Point mutations in a minibinder against an HTH MarR-type domain-containing protein

The starting design is a helical minibinder of 69 residues with no reliably predicted position on its target, an HTH MarR-type domain-containing protein.

Target sequence: MHTHLMQVHLMTLHKIHVHAILGRVSDVAEEDLLREWHDLSTRHAAVFGRLECRLQERHGLGVTEFEALERLVTCVVGKCRAADLTEVVHLSQSATSRLVARLEREGLVQRALCESDRRGIFVVVTDEGRRRYEEAKPTHRATLEETLTIDA

Starting design: SLSEKEKEEAFLMVQSKQTAKYAYKFFGGSKEKLRKVLEFLKNNIPEDATGDQRDMFEDLIEQIEELLS

Backbone model:
Amino acid sequence: MHTHLMQVHLMTLHKIHVHAILGRVSDVAEEDLLREWHDLSTRHAAVFGRLECRLQERHGLGVTEFEALERLVTCVVGKCRAADLTEVVHLSQSATSRLVARLEREGLVQRALCESDRRGIFVVVTDEGRRRYEEAKPTHRATLEETLTIDA
Amino acid sequence: SLSEKEKEEAFLMVQSKQTAKYAYKFFGGSKEKLRKVLEFLKNNIPEDATGDQRDMFEDLIEQIEELLS
């Protein structure tokens, strides 16, 4: 028992040292990183796909639409800059702009110029957007629980 | 052109919101291969794609177009 954590630590350091000596550390480490990244991407896509299916079927909302609404609803004043949405939805600025335009056409958000902040455009959730978010939230949470804690 | 495995990986990149820089590296740093990926994605957006799914395709497509320009 006294050597278990030390043995695991030593094995990890030995592996790194051996690969460096053989001149293959970059190839093996890169392979491991790419595999881990690919596995993470695959799991994310599977969870995202199930969320998308259930949110669309039950509420007519995409996952990214739901995420944008969630950020807007949970902001203190019910609005945020388009750049803040980009960080939450993990899309480019141009794709986020298309998302905002789609939400606006659906009556879920509005774009506004804040007179006190001349630098930017804000996105404001509408009453309908808030209602749609609250309606979809239980489905979103239940699906996450099924995929991340029980069905995973 | 693209193998079936490469097509599957391209779809995964869309679904996982990967960048064009990641795709470029994944396909061996080849702009010729990346052009084939670009054409594949443009021609294979599902007809029943949701607005969300379409945005994800178009996001990667636009990033690849910028990288190749």

All structures and mutational effects described here are computed rather than measured. Each design is made from, and compared with, the best one so far, called the incumbent.

Consider D52T, in binder helix 4, where the uncertain starting placement leaves the aspartate without assignable partners. It helps predicted binding and is carried forward. The threonine rests against target Phe48, Glu52 and Thr64 and hydrogen-bonds to Thr64. Removing a negative charge beside target Glu52 while adding a methyl group plausibly suits this partly acidic, partly aromatic patch.

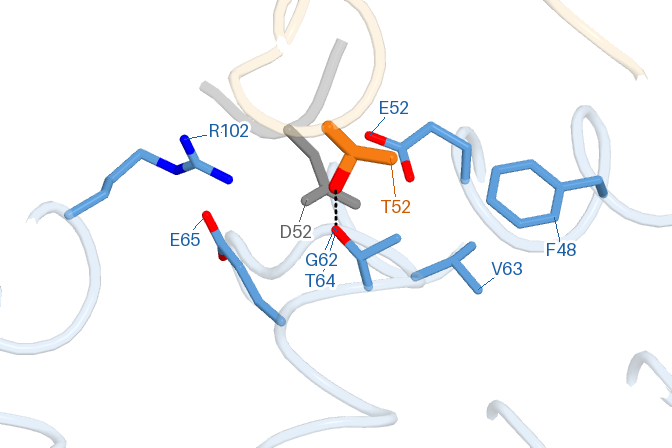
D52T near target Phe48, Glu52 and Thr64, with the old side chain gray, the new one orange and target residues blue. Throughout, dashed lines are the polar contacts of just the one model drawn; the discussion ignores those that don't recur across predictions.

D55E lengthens a helix 4 aspartate that forms a salt bridge with target Arg102. For this variant, predicted binding deteriorates sharply, and no dependable placement remains. Since the charge is conserved, the reach of the carboxylate probably matters.

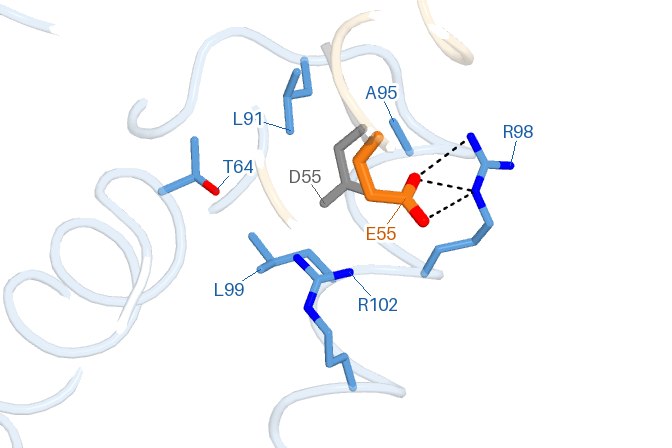
D55E with target Ala95, Arg98 and Arg102.

E58N removes another helix 4 acid, this one paired with target Arg98. Carrying it, the binder is impaired in modelled binding, and its position becomes uncertain. A shorter, neutral amide cannot reproduce the salt bridge, which may explain the loss.

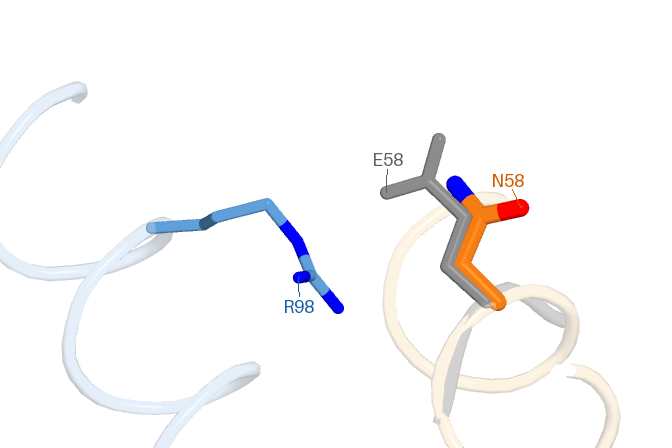
E58N with target Arg98.

Q18M replaces a binder loop glutamine that lies against target Trp37 and hydrogen-bonds to Ser41. The mutation renders the design a weaker predicted binder, without a well-defined interface. Methionine offers similar bulk but lacks the amide, suggesting that the polar contact is useful.

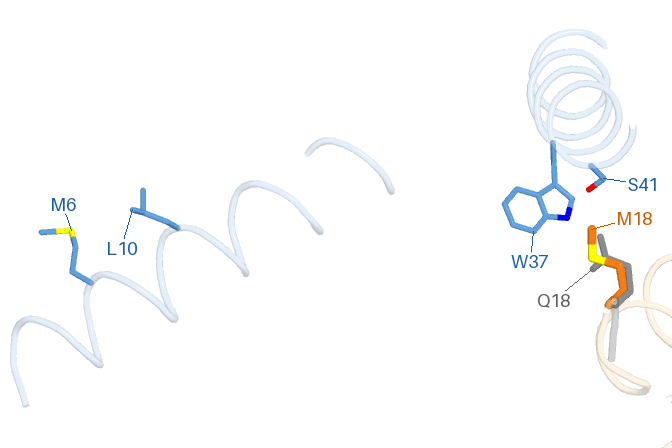
Q18M with target Trp37 and Ser41.

E9R reverses the charge of a helix 1 glutamate that touches and hydrogen-bonds to target His38. The computed result is weaker binding. The binder cannot be placed reliably, so the glutamate may help to orient this incumbent.

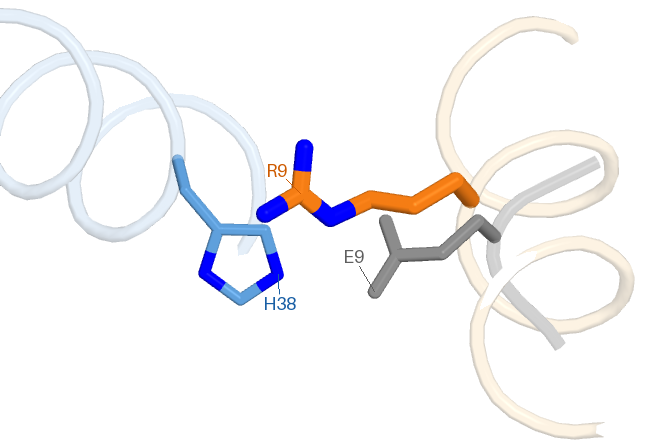
E9R with target His38.

Q15L changes a helix 1 glutamine that only grazes target His44 and Ala45. In this variant, predicted recognition of the target is poorer than in the incumbent. Leucine brushes the same residues, so the contacts do not explain the decline.

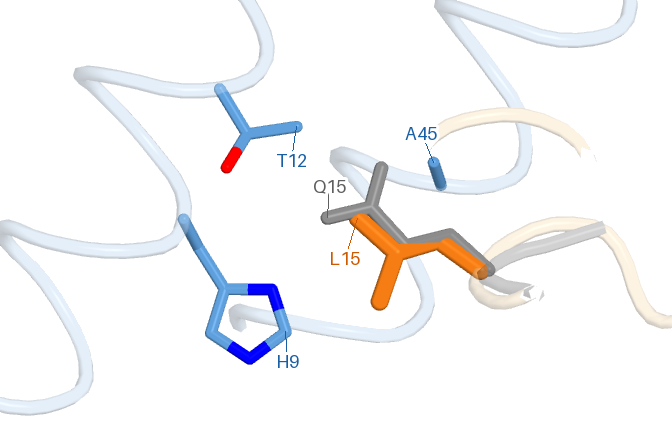
Q15L with target His9, Thr12 and Ala45, the old binder superimposed on the new pose.

Consider next Q18K/K25D. Binder Gln18 meets target Trp37 and Ser41, whereas binder Lys25, in helix 2, has no consistent partner. The pair hurts predicted binding and leaves the interface unresolved. Lysine may substitute poorly for the amide beside target Ser41, although neither mutation is tested alone.

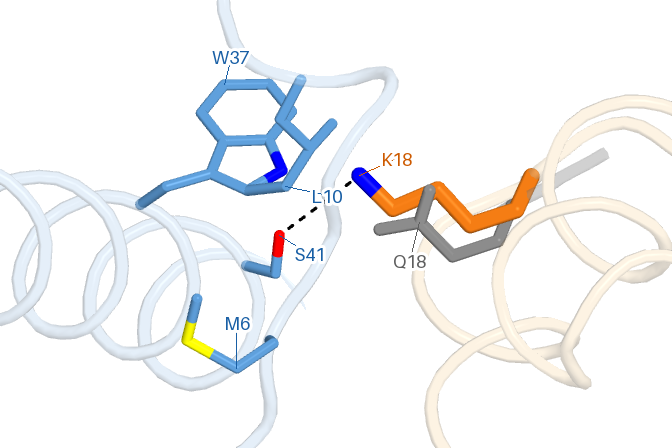
Q18K with target Trp37 and Ser41.

T50D alters the binder loop before helix 4, where threonine hydrogen-bonds to target Glu52 and lies against both it and Gln56. For this variant, binding is expected to deteriorate greatly. No clear binding mode emerges, probably because a hydroxyl that can donate to the glutamate gives way to a carboxylate that repels it.

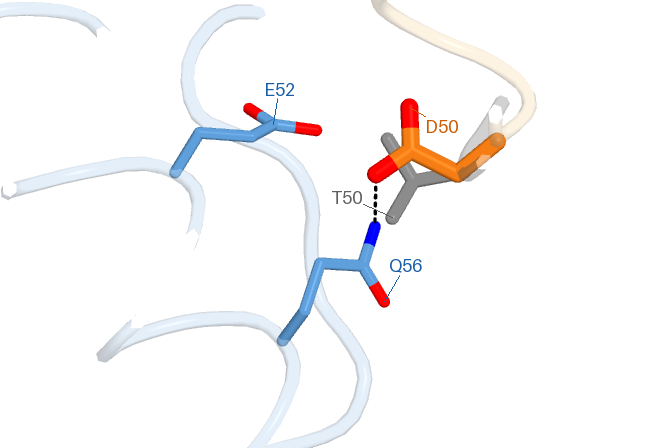
T50D with target Glu52 and Gln56.

L12H replaces a helix 1 leucine resting on target His38. Carrying it, the binder is essentially unchanged in predicted binding, and the incumbent stays. The histidine touches target His38, Ser41 and Thr42 and hydrogen-bonds to Thr42. The cost of withdrawing a polar ring from water may offset these additions.

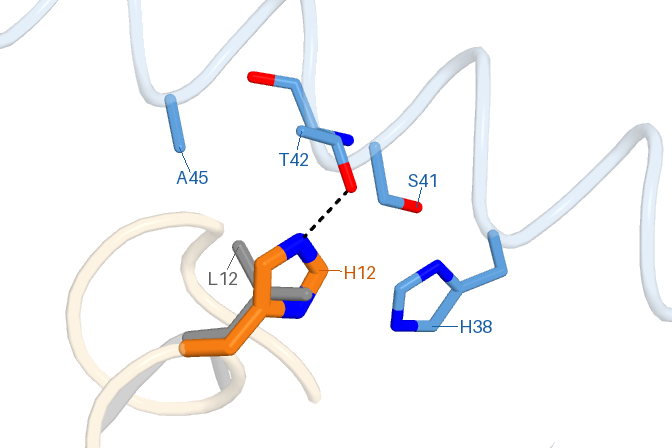
L12H with target His38, Ser41 and Thr42.

T50H/D59L changes two binder sites. Thr50 contacts target Glu52 and Gln56, while binder Asp59, in helix 4, sits against target Leu91, Ser92 and Ala95 and hydrogen-bonds to the serine's backbone and side chain. The pair renders the binder far less potent in predicted binding, with no trustworthy placement. Leucine cannot make those hydrogen bonds, and histidine may fit poorly in place of threonine; either could be responsible.

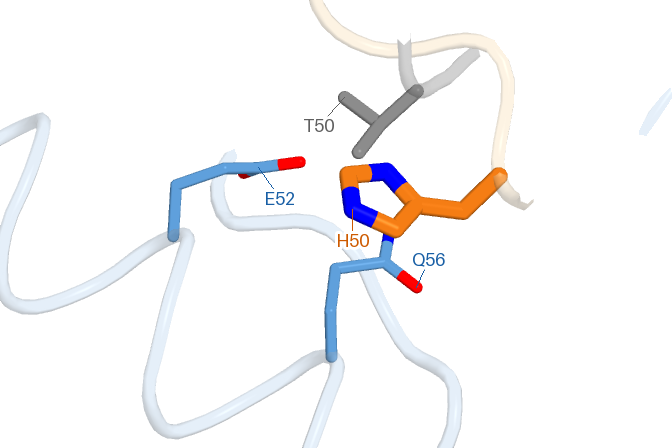
T50H with target Glu52 and Gln56, the variant superimposed on the earlier design's pose.

Q18N shortens by one methylene the binder glutamine that leans on target Trp37 and bonds to Ser41. Much tighter binding is computed, and this design becomes the incumbent. Asparagine hydrogen-bonds to both target residues, suggesting that the shorter side chain positions its amide better.

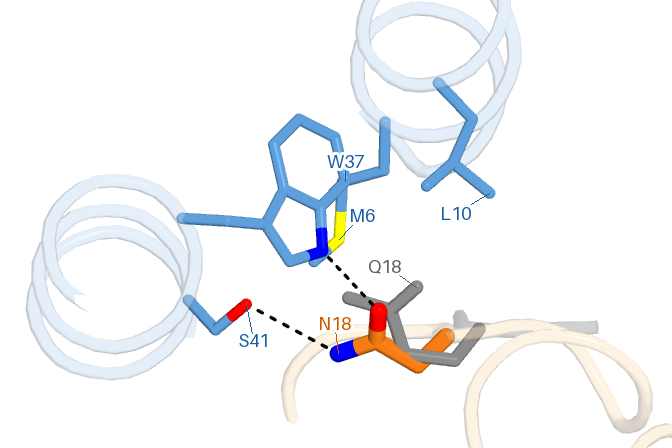
Q18N with target Trp37 and Ser41.

N18F exchanges that asparagine, bonded to target Trp37 and Ser41, for an aromatic residue. In this variant, modelled recognition is far poorer, and the interface is indeterminate. Together with the methionine result, this suggests that the site prefers a compact polar group despite the neighbouring tryptophan.

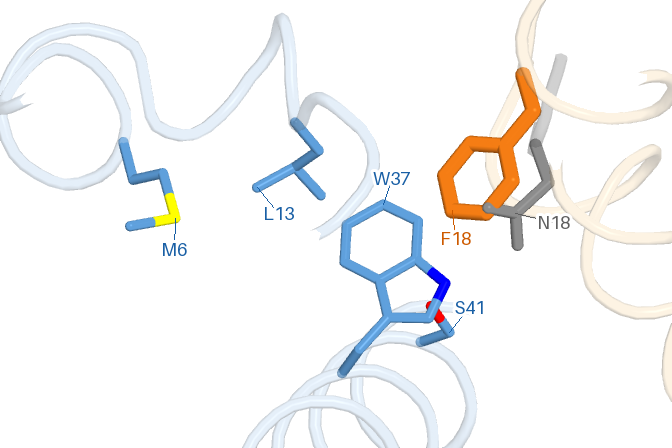
N18F with target Trp37 and Ser41.

Take E9Q, which neutralizes the binder glutamate bonded to target His38 while preserving its shape. It greatly hurts predicted binding. Glutamine keeps only a glancing contact with the histidine, although binder Leu12 and Asn18 gain packing against target Ser41 and Trp37, respectively. The lost hydrogen bond apparently outweighs these gains.

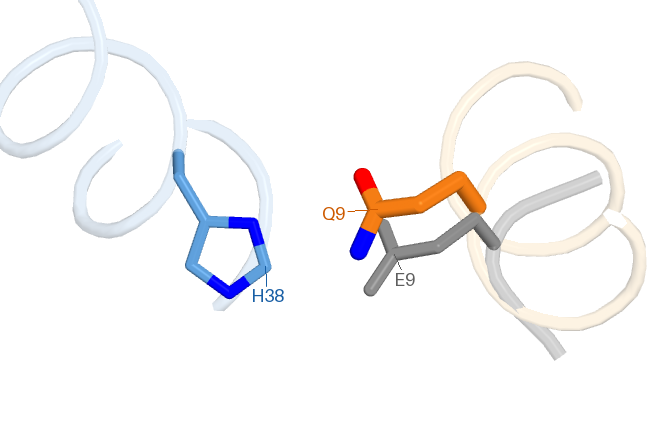
E9Q with target His38.

T52D/D55E reverts binder Thr52, which contacts target Phe48, Glu52 and Thr64, and lengthens binder Asp55, now paired with target Arg98 and Arg102. For this variant, predicted binding deteriorates severely. Binder Asp52 touches target Gly62 and Thr64, bonds to the backbone of Val63 and Thr64 and pairs with Arg102, but lies near target Glu52 and Glu65. Binder Glu55 rests on target Ala95 and Arg98 and keeps only the Arg98 bridge, while binder Lys17 gains a hydrogen bond to target Thr64. Charge repulsion and a displaced carboxylate may both contribute, consistent with the single mutations.

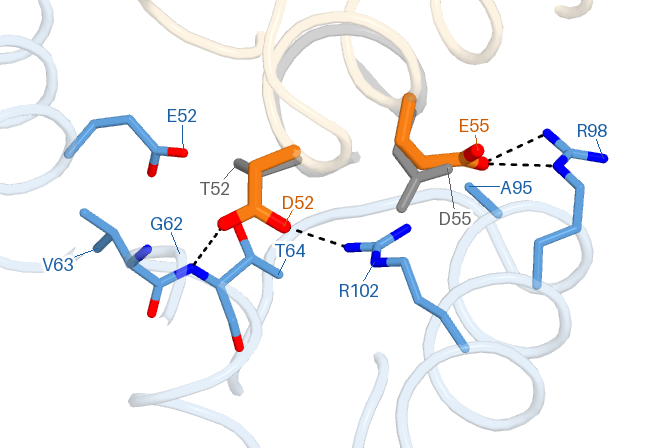
T52D/D55E with target Glu52, Thr64, Arg98 and Arg102.

S16N/G51Q enlarges two binder residues: a helix 1 serine lying against target Ser41, and a helix 4 glycine that scarcely reaches target Arg102. Carrying both, the binder is greatly improved in predicted binding and becomes the incumbent. Binder Asn16 retains the packing and hydrogen-bonds to target His44 and the backbone of Ser41, while binder Gln51 lies against target Arg102. Both plausibly benefit from longer reach, but their contributions cannot be separated.

Nearby contacts also shift. Binder Leu12 moves from target His38 to Ser41, binder Gln15 settles on target Ala45, and binder Tyr22 gains a hydrogen bond to target Trp37 as binder Asn18 loses its own. Binder Glu9 no longer packs against target His38 but remains hydrogen-bonded to it.

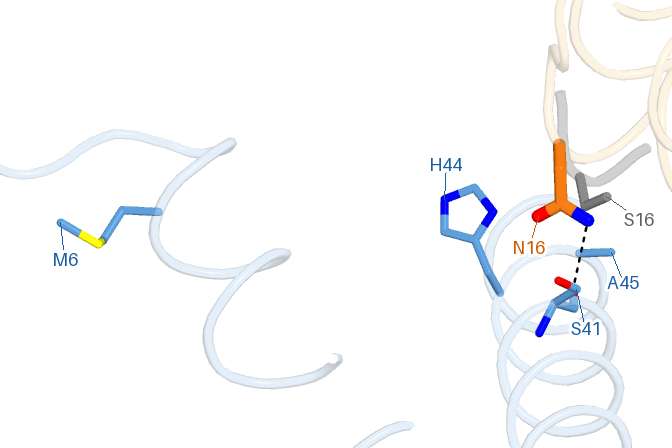
S16N with target Ser41, His44 and Ala45.

K5R/E9R changes binder helix 1 at Lys5, which has no lasting target contact, and at Glu9, the partner of target His38. The pair leaves the binder about equally potent in modelled binding and is not retained. Binder Arg5 finds no steady partner, whereas binder Arg9 touches and hydrogen-bonds to the histidine. Since E9R alone was unfavorable earlier, its tolerance here may reflect the remodelled interface or the accompanying K5R.

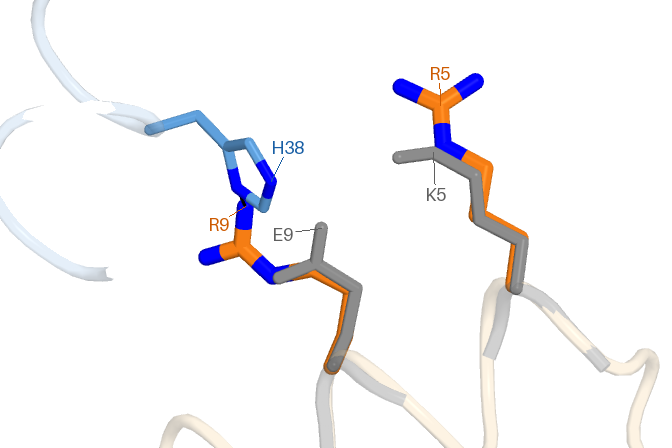
K5R/E9R with target His38.

L12E/Q53N replaces binder Leu12, which rests on target Ser41, and binder Gln53, a helix 4 residue in marginal contact with target Glu52. The computed result is far weaker binding, with no reliable placement. Partly burying a charge at binder position 12 could cost more than the tolerated histidine did, but an effect of Q53N cannot be excluded.

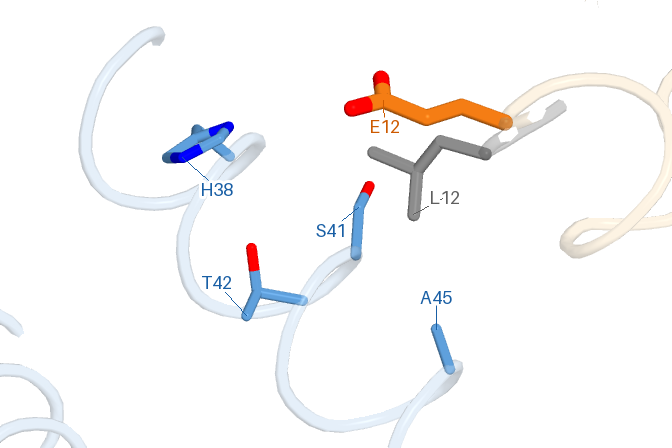
L12E with target His38, Ser41 and Thr42.

The best design overall carries S16N/Q18N/G51Q/D52T. It has a confidently modelled interface and is predicted to bind far better than the starting design.

Final design: SLSEKEKEEAFLMVQNKNTAKYAYKFFGGSKEKLRKVLEFLKNNIPEDATQTQRDMFEDLIEQIEELLS

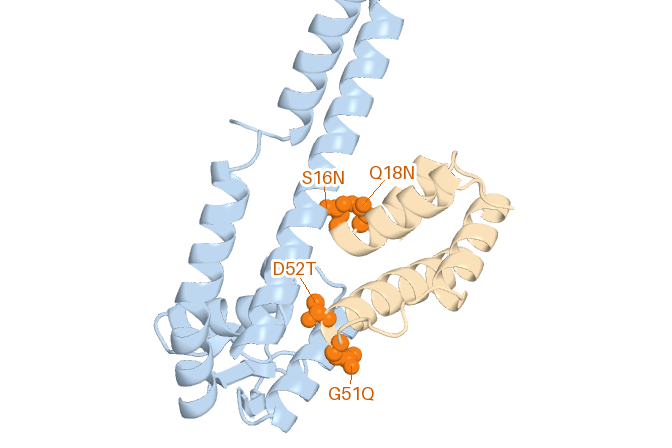
The final complex, with the target pale blue, the binder pale orange and side chains that differ from the start as orange spheres.

The predictions favor a largely polar interface with closely matched side-chain lengths. Along binder helix 4, they favor acids: Asp55 facing target Arg102, Asp59 facing target Ser92, and glutamates near target Arg98, a bridge supplied by binder Glu58 earlier and Glu62 in the final model. Beside target Glu52, they favor small, neutral hydroxyl side chains at binder positions 50 and 52. Binder Lys17, Thr52 and Met56 supply packing around target Phe48.

Toward target Trp37, Ser41 and His44, the preferred binder residues are Tyr22 and the short amides Asn18 and Asn16, the latter tested only together with Gln51. Binder position 9 appears to need a hydrogen-bonding partner for target His38, position 12 accepts leucine or histidine, and position 15 prefers glutamine to leucine. The predictions disfavor acids beside target Glu52, a longer acid at binder position 55, neutral amides at positions 9 and 58, hydrophobic residues at position 18 and, less certainly, an acid at position 12.